User: The target is a Leptospira protein annotated as polyketide cyclase/dehydrase and lipid transport, possibly just one domain of it.

Target sequence: MIETKVETLIHKPITEVFSYVRNMLNQTSYNKSIHSVEAINPEATEYKIKIDLGIFHLNEIYKIDEVKENKLIIASCTANGMKFTDRYEFIEDGNHCHLVISDKMELNGLFKLSEGLVKMNLKSQMNENLQSLKKNIESISL

Starting antibody Fv, numbered sequentially along each chain: VH: DVQLQESGPSLVKPSQTLSLTCSVTGDSVTSGDWSWIRKFPGNRLEYMGYVDDDGDSYYNPSLKSRISITRDTSKNQYYLDLNSVTTEDTATYYCANLRNQYWGQGTLVTVSA VL: DIVLTQSPATLSVTPGNSVSLSCRASQSVNQFLHWYQQKSHESPRLLIKYVSILESGIPSRFRGRGRGTRFRLSINSVETEDFGMYFCQQLGPNTATFGGGTKLEIK

The two are predicted to dock like this:
């Protein structure tokens, strides 16, 4: 089990931060690991993603498992020998939003041998993605 | 300085169980994953399976009906049992830790009437 | 079940020349492809992990390339200590698979 947590303060109202993050099509604009994302159902709760996690190259379904408006998004992806769950937490901080992103990644079987290599880069990469997300949201003009 | 040493019989009769021991010194069998790999005459390698740090075992599907890999943490050993052997099971058997690349020297087991 | 096919089965080379060994997977193995060397009467030795990462202590004349289903091991300027068997290995979630091997021998 690899657990990673990153967080930042975004200088925009929580509703704008939540709306941007909830639209998973935006992932390609801030997440360097995601090469493509496509909603595959009308409710936009399932997405086909192509993602590069270093030694893992995935073409899988990213499912939004739970949404609490302006509070929480939980999403997951299951691939052969690996599963990850993302938790996006939105906390109001005056006129701004404290965004916490947590990832739990399970490597099964012999893929556990790669755990150290995956863990070494994961937090740094997630923090870079979060800062790009922050920059994108804060750059939106009214 | 981690060392792995295979031990067991060099000759086993068909239909019997091949039983091997790997003795580990310099590291704990509760730390990491501990594998068995064999080399056939003609130089083909086969990954047989492993026991993980929780004591759970995982096997090559081609062997799953007759293979068992277990450990004894008090002796710092892990074991291979291969049931119902045939002459096709004649091979050099290696114990190994693939994460750290620790390998035993290998032990030749001949299956012959 | 993943099958790894290595070619050629035997490769004869004069020391000082360069060679390239092929490994093909029956389905994508992502970057979970490793290369091992085994000399007579020795245990297998990891050369390259995750397609292209050289294991510590392995000479830089060894190089791995490839992705998905097609992989190659190159040895630049073969030395006499390089003769022996070479195996690709795929690492899956439930098991690992070795290729059939390539014998590198002196010409």
């Amino acid at each position: 089990m690899i657990e990673t947590k990153v967080e930042t303060l975004i200088h925009k109202p929580i509703t704008e931060v939540f709306s941007y993050v909830r639209n998973m099509l935006n992932q390609t604009s801030y997440n360097k690991s995601i090469h493509s994302v496509e909603a595959i159902n009308p409710e936009a709760t399932e997405y086909k993603i192509k993602i590069d996690l270093g030694i893992f190259h995935l073409n899988e379904i990213y499912k939004i498992d739970e949404v609490k408006e302006n509070k929480l998004i939980i999403a997951s992806c299951t691939a052969n020998g690996m599963k990850f769950t993302d938790r996006y937490e939105f906390i109001e901080d005056g006129n701004h939003c404290h965004l916490v992103i947590s990832d739990k990644m399970e490597l099964n079987g012999l893929f556990k041998l790669s755990e150290g290599l995956v863990k070494m880069n994961l937090k740094s990469q997630m923090n870079e993605n979060l800062q790009s997300l922050k920059k994108n949201i804060e750059s939106i003009s009214l | 300085d981690v060392q792995l040493q295979e031990s067991g019989p060099s000759l086993v009769k068909p239909s019997q169980t091949l039983s091997l021991t790997c003795s580990v010194t310099g590291d704990s069998v509760t730390s990491g994953d501990w594998s068995w790999i064999r080399k056939f005459p003609g130089n083909r390698l086969e990954y047989m399976g492993y026991v993980d740090d929780d004591g759970d075992s995982y096997y090559n599907p081609s062997l799953k009906s007759r293979i068992s890999i277990t450990r004894d943490t008090s002796k710092n050993q892990y074991y291979l049992d291969l049931n119902s052997v045939t002459t096709e099971d004649t091979a050099t058997y290696y114990c190994a830790n693939l994460r750290n690349q620790y390998w035993g020297q290998g032990t030749l087991v001949t299956v012959s009437a | 079940d993943i099958v790894l096919t290595q070619s050629p089965a035997t490769l004869s080379v004069t020391p000082g020349n360069s060679v390239s060994l092929s490994c093909r997977a029956s389905q994508s193995v992502n970057q979970f492809l490793h290369w091992y060397q085994q000399k007579s009467h020795e245990s297998p030795r990891l050369l390259i992990k995750y397609v292209s990462i050289l294991e510590s202590g392995i000479p830089s004349r060894f190089r791995g390339r490839g992705r998905g289903t097609r992989f190659r091991l190159s040895i630049n300027s073969v030395e006499t200590e390089d003769f022996g068997m070479y195996f690709c290995q795929q690492l899956g979630p439930n098991t690992a698979t070795f290729g059939g091997g390539t014998k590198l021998e002196i010409k």

Reply: All structures and binding outcomes here are computed predictions, not measurements.

User: Light N30, in CDR-L1, rests against target H57 and hydrogen-bonds to its backbone. What does N30→K do to binding strength?

Reply: Predicted binding weakens, and no reliable pose emerges. Long, flexible lysine probably cannot reproduce the short amide's hydrogen bond.

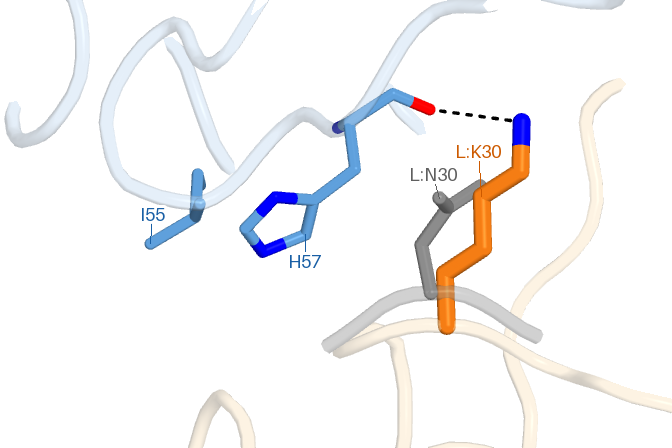
Light N30→K near target I55 and H57, with the old side chain gray, the new one orange and target residues blue. These views use one predicted model apiece and draw its polar contacts as dashes; the text follows the consensus of the predictions, so the two can differ.

User: With light N30→S at that same H57 contact, how would the binder fare against the running best?

Reply: Likely worse, again without a trustworthy pose. Serine is polar but may be too short to reach the backbone. Asparagine stays.

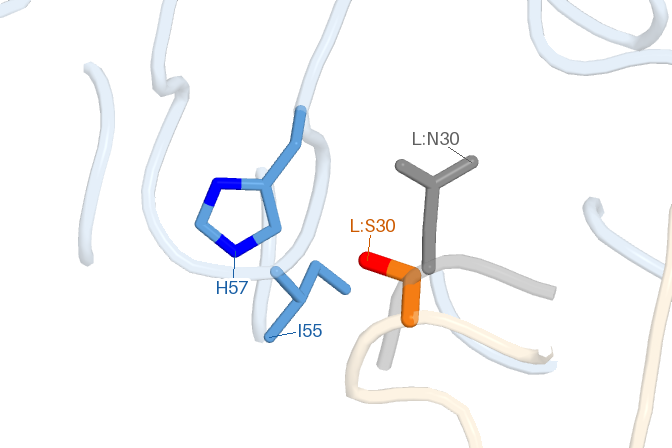
Light N30→S near target I55 and H57.

User: Light Q31 lies against target I55 and H57. True or false: Q31→V would favor binding.

Reply: False; it is predicted to disfavor binding, and the model cannot place the binder with confidence. Valine branches close to the backbone, which may suit this loop poorly.

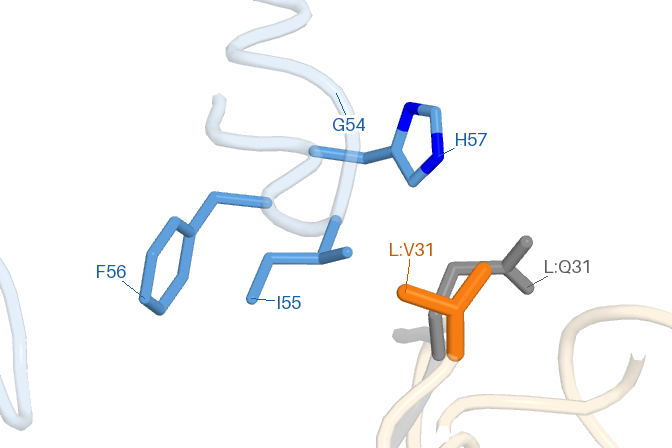
Light Q31→V beside target G54, I55, F56 and H57.

User: Heavy Y50, in CDR-H2, touches target G109 and L110 and hydrogen-bonds to their backbone. What is the effect of Y50→I?

Reply: Predicted binding strengthens, so this becomes the running best. Isoleucine gives up the hydrogen bonds and G109 but still meets L110. Heavy D54 gains a salt bridge to target K112, while light L91 loses touch with target L113. The smaller side chain may let CDR-H2 settle closer to the lysine.

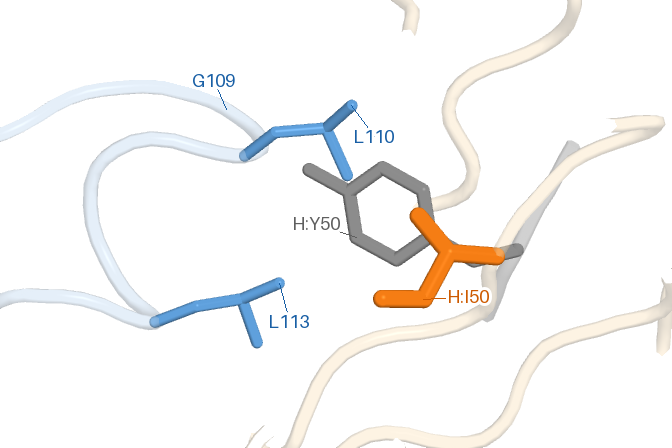
Heavy Y50→I beside target G109, L110 and L113.

User: Heavy D52 forms a salt bridge with target K112. How would D52→G fare on the new running best?

Reply: Likely far worse, with no dependable pose. Glycine removes a charge partner for K112 and may loosen the loop. Nearby heavy D54 apparently cannot compensate.

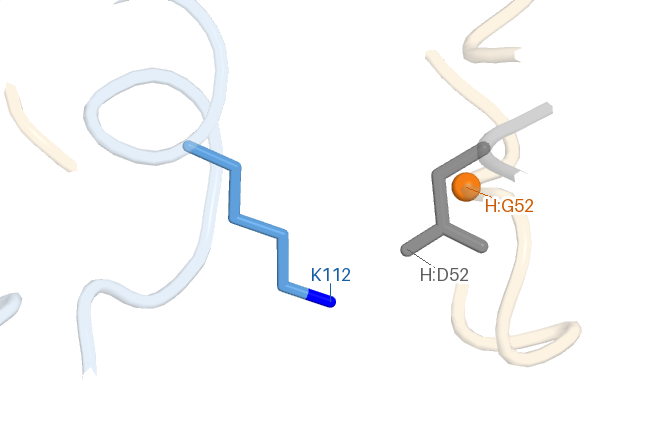
Heavy D52→G near target K112.

User: Light G92, in CDR-L3, only grazes target L110 and F111. True or false: G92→V would help binding.

Reply: False; predicted binding drops sharply and the docking becomes uncertain. Glycine may permit a backbone shape or close approach that positions light P93, which hydrogen-bonds to L110 backbone to backbone.

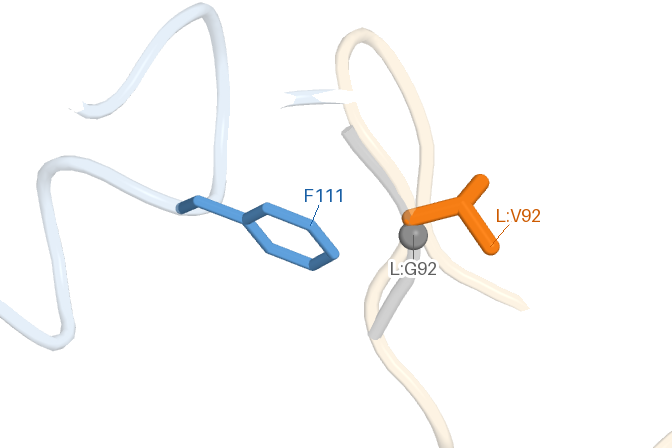
Light G92→V, laid onto the earlier design's pose, near target F111.

User: Heavy R99, in CDR-H3, hydrogen-bonds to the backbone of target K112 and leans on L113. How does R99→F affect binding?

Reply: Predicted binding falls steeply, leaving no credible pose. Phenylalanine is greasy enough for L113, but its ring cannot donate the hydrogen bond, which may be the cost.

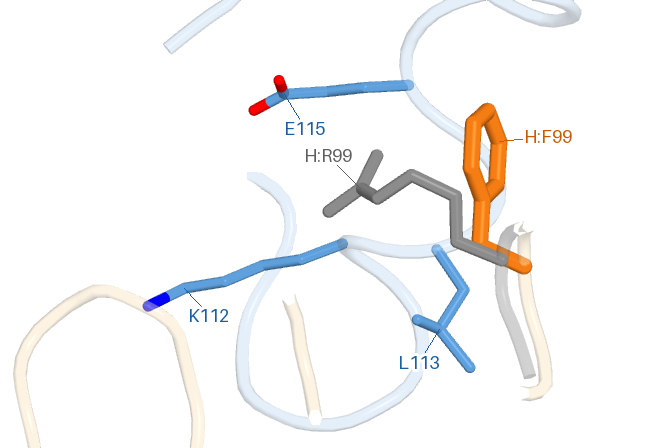
Heavy R99→F near target K112, L113 and E115.

User: Back at light G92, with its faint contact with target L110 and F111, how would G92→M compare with the running best?

Reply: Likely far worse, and the placement is again unresolved. Flexible methionine fares as poorly as valine, suggesting that the problem is losing glycine.

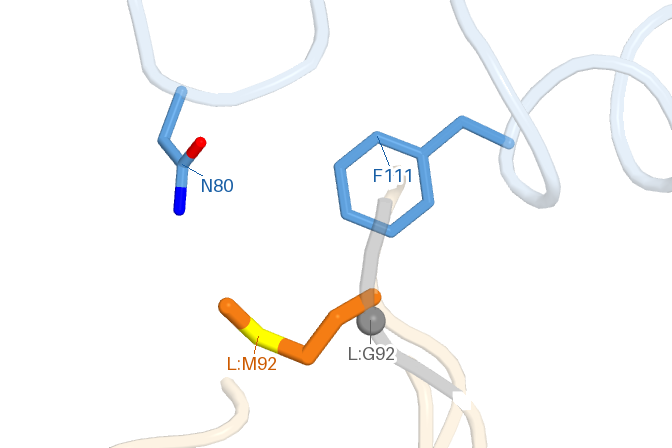
Light G92→M, laid onto the earlier design's pose, near target N80 and F111.

User: True or false: light Q31→L, at the residue touching target I55 and H57, would favor binding.

Reply: False; predicted binding is about unchanged, so glutamine stays. Leucine keeps I55 and drops H57. The amide thus seems dispensable, and valine's trouble was more likely its shape than its hydrophobicity.

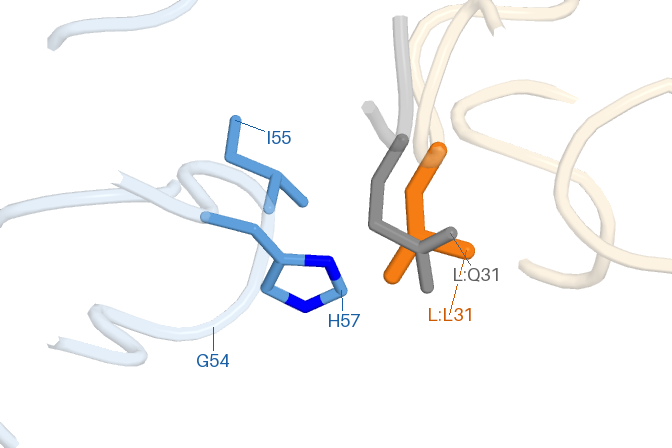
Light Q31→L beside target G54, I55 and H57.

User: Light F32 nestles among target I55, F56 and F111. What impact does F32→Y have?

Reply: Predicted binding decreases greatly, and no convincing pose is found. The added hydroxyl probably makes the side chain too long for this hydrophobic cluster.

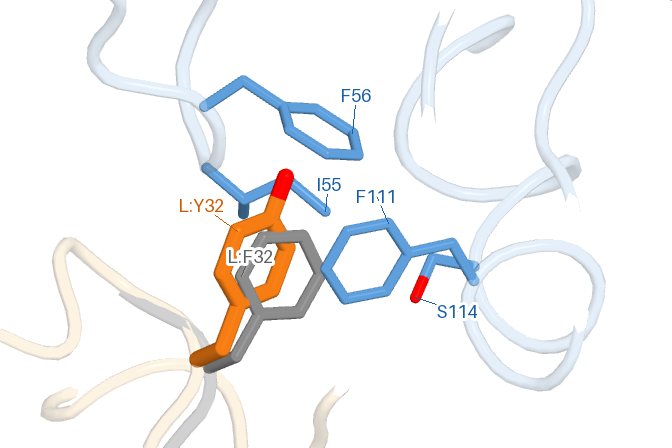
Light F32→Y, laid onto the earlier design's pose, near target I55, F56, F111 and S114.

User: And how would light F32→H fare among the same target residues, I55, F56 and F111?

Reply: Likely on par with the running best, which is kept. Histidine holds those contacts and adds a hydrogen bond to the I55 backbone, while light N30 stops packing against target H57. The new bond may just offset the cost of burying a polar ring.

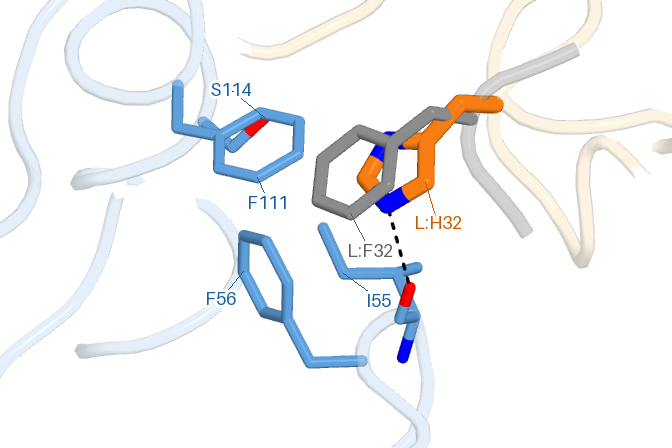
Light F32→H near target I55, F56, F111 and S114.

User: True or false: light F32→L, in that same cluster, would favor binding.

Reply: True, by prediction, and the mutation joins heavy Y50→I in the running best. Leucine still touches target I55, F56 and F111, and light N30 shifts its packing from target H57 to F56. A compact, nonpolar side chain seems to fit more comfortably here.

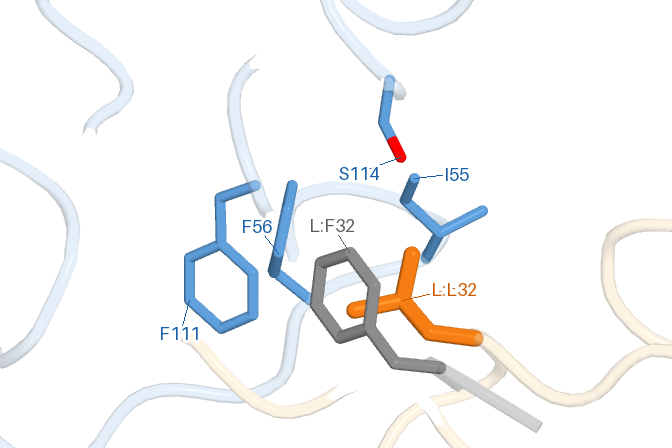
Light F32→L near target I55, F56, F111 and S114.

User: Light L91, in CDR-L3, currently touches target L110. What does L91→W do to binding strength?

Reply: Predicted strength increases, and this mutation is carried forward too. Tryptophan spans target L110 and L113, and heavy I50 now reaches L113 as well. The broad ring plausibly fills space left when heavy position 50 shrank, though this step alone cannot show that the mutations depend on each other.

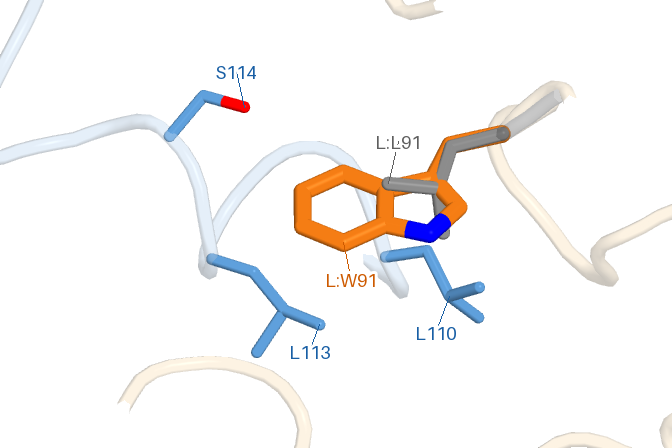
Light L91→W beside target L110, L113 and S114.

User: Light L54, in CDR-L2, makes no lasting contact with the target. How would the binder fare with L54→R?

Reply: Likely level with the running best, so leucine remains. Arginine finds no steady partner either, and the position seems too remote to matter.

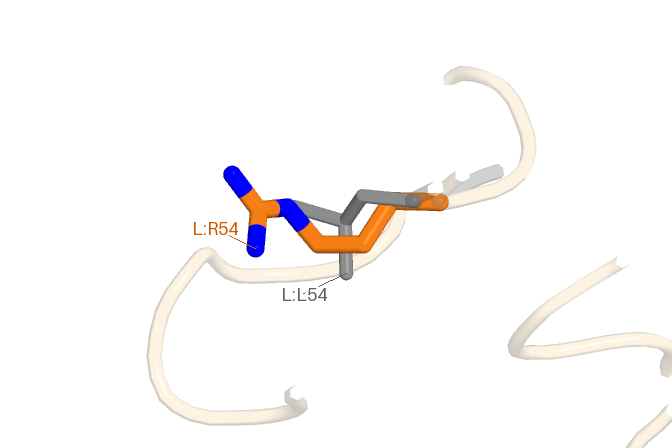
Light L54→R, with no target residue close enough to be drawn.

User: True or false: light G92→W, replacing the glycine that brushes target L110 and F111, would favor binding.

Reply: False; predicted binding is much weaker. Tryptophan does reach target F56, L58 and F111, light N30 gains packing and a hydrogen bond with H57, and light W91 meets F111. But heavy I50 loses target L113, light Q31 loses H57, and light P93 loses N80. The contacts alone do not explain so large a drop. As with valine and methionine, replacing glycine may distort the loop.

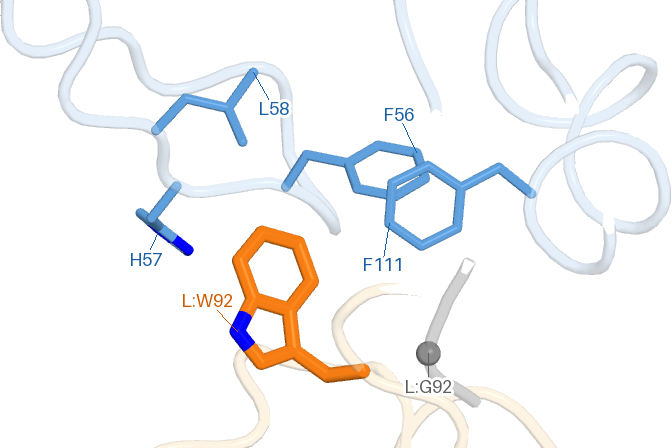
Light G92→W near target F56, H57, L58 and F111.

User: Which design comes out best overall?

Reply: The one carrying heavy Y50→I, light F32→L and light L91→W. It is predicted to bind far better than the start, although its modelled interface is only moderately confident.

Final sequence: VH: DVQLQESGPSLVKPSQTLSLTCSVTGDSVTSGDWSWIRKFPGNRLEYMGIVDDDGDSYYNPSLKSRISITRDTSKNQYYLDLNSVTTEDTATYYCANLRNQYWGQGTLVTVSA VL: DIVLTQSPATLSVTPGNSVSLSCRASQSVNQLLHWYQQKSHESPRLLIKYVSILESGIPSRFRGRGRGTRFRLSINSVETEDFGMYFCQQWGPNTATFGGGTKLEIK

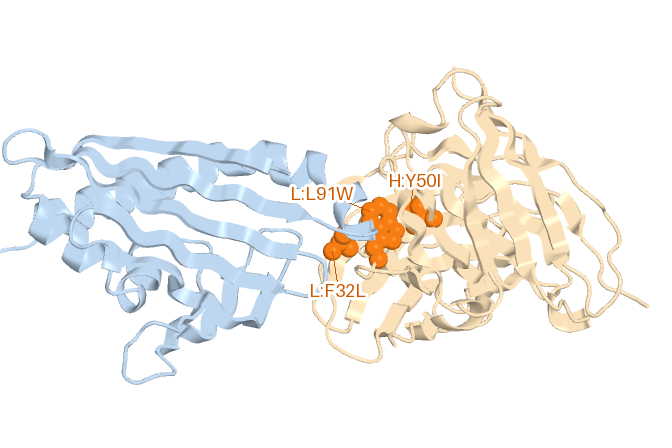
The whole final complex, with the target pale blue, the binder pale orange and side chains that differ from the start as orange spheres.

User: What does this target want from a binder?

Reply: The predictions favor well-fitted nonpolar side chains on two patches. Target L110 and L113 suit a broad tryptophan at light 91 and a compact isoleucine at heavy 50, which ends up against L113. Target I55, F56 and F111 prefer leucine at light 32, tolerate phenylalanine or histidine, and do poorly with tyrosine.

Around these patches, the predictions favor keeping the polar anchors: heavy D52 for the charge of target K112, joined in the final model by heavy D53 and D54; heavy R99 for the K112 backbone; and light N30 for the backbone of target H57. Light Y50, on target I55, S114 and L117, and light P93, on target L110 and F111, also carry the interface but are untested.

Light 31 accepts glutamine or leucine, and light 54 appears indifferent. The predictions argue against valine at light 31, swapping out the polar anchors, and replacing light G92, even with a side chain that makes new contacts.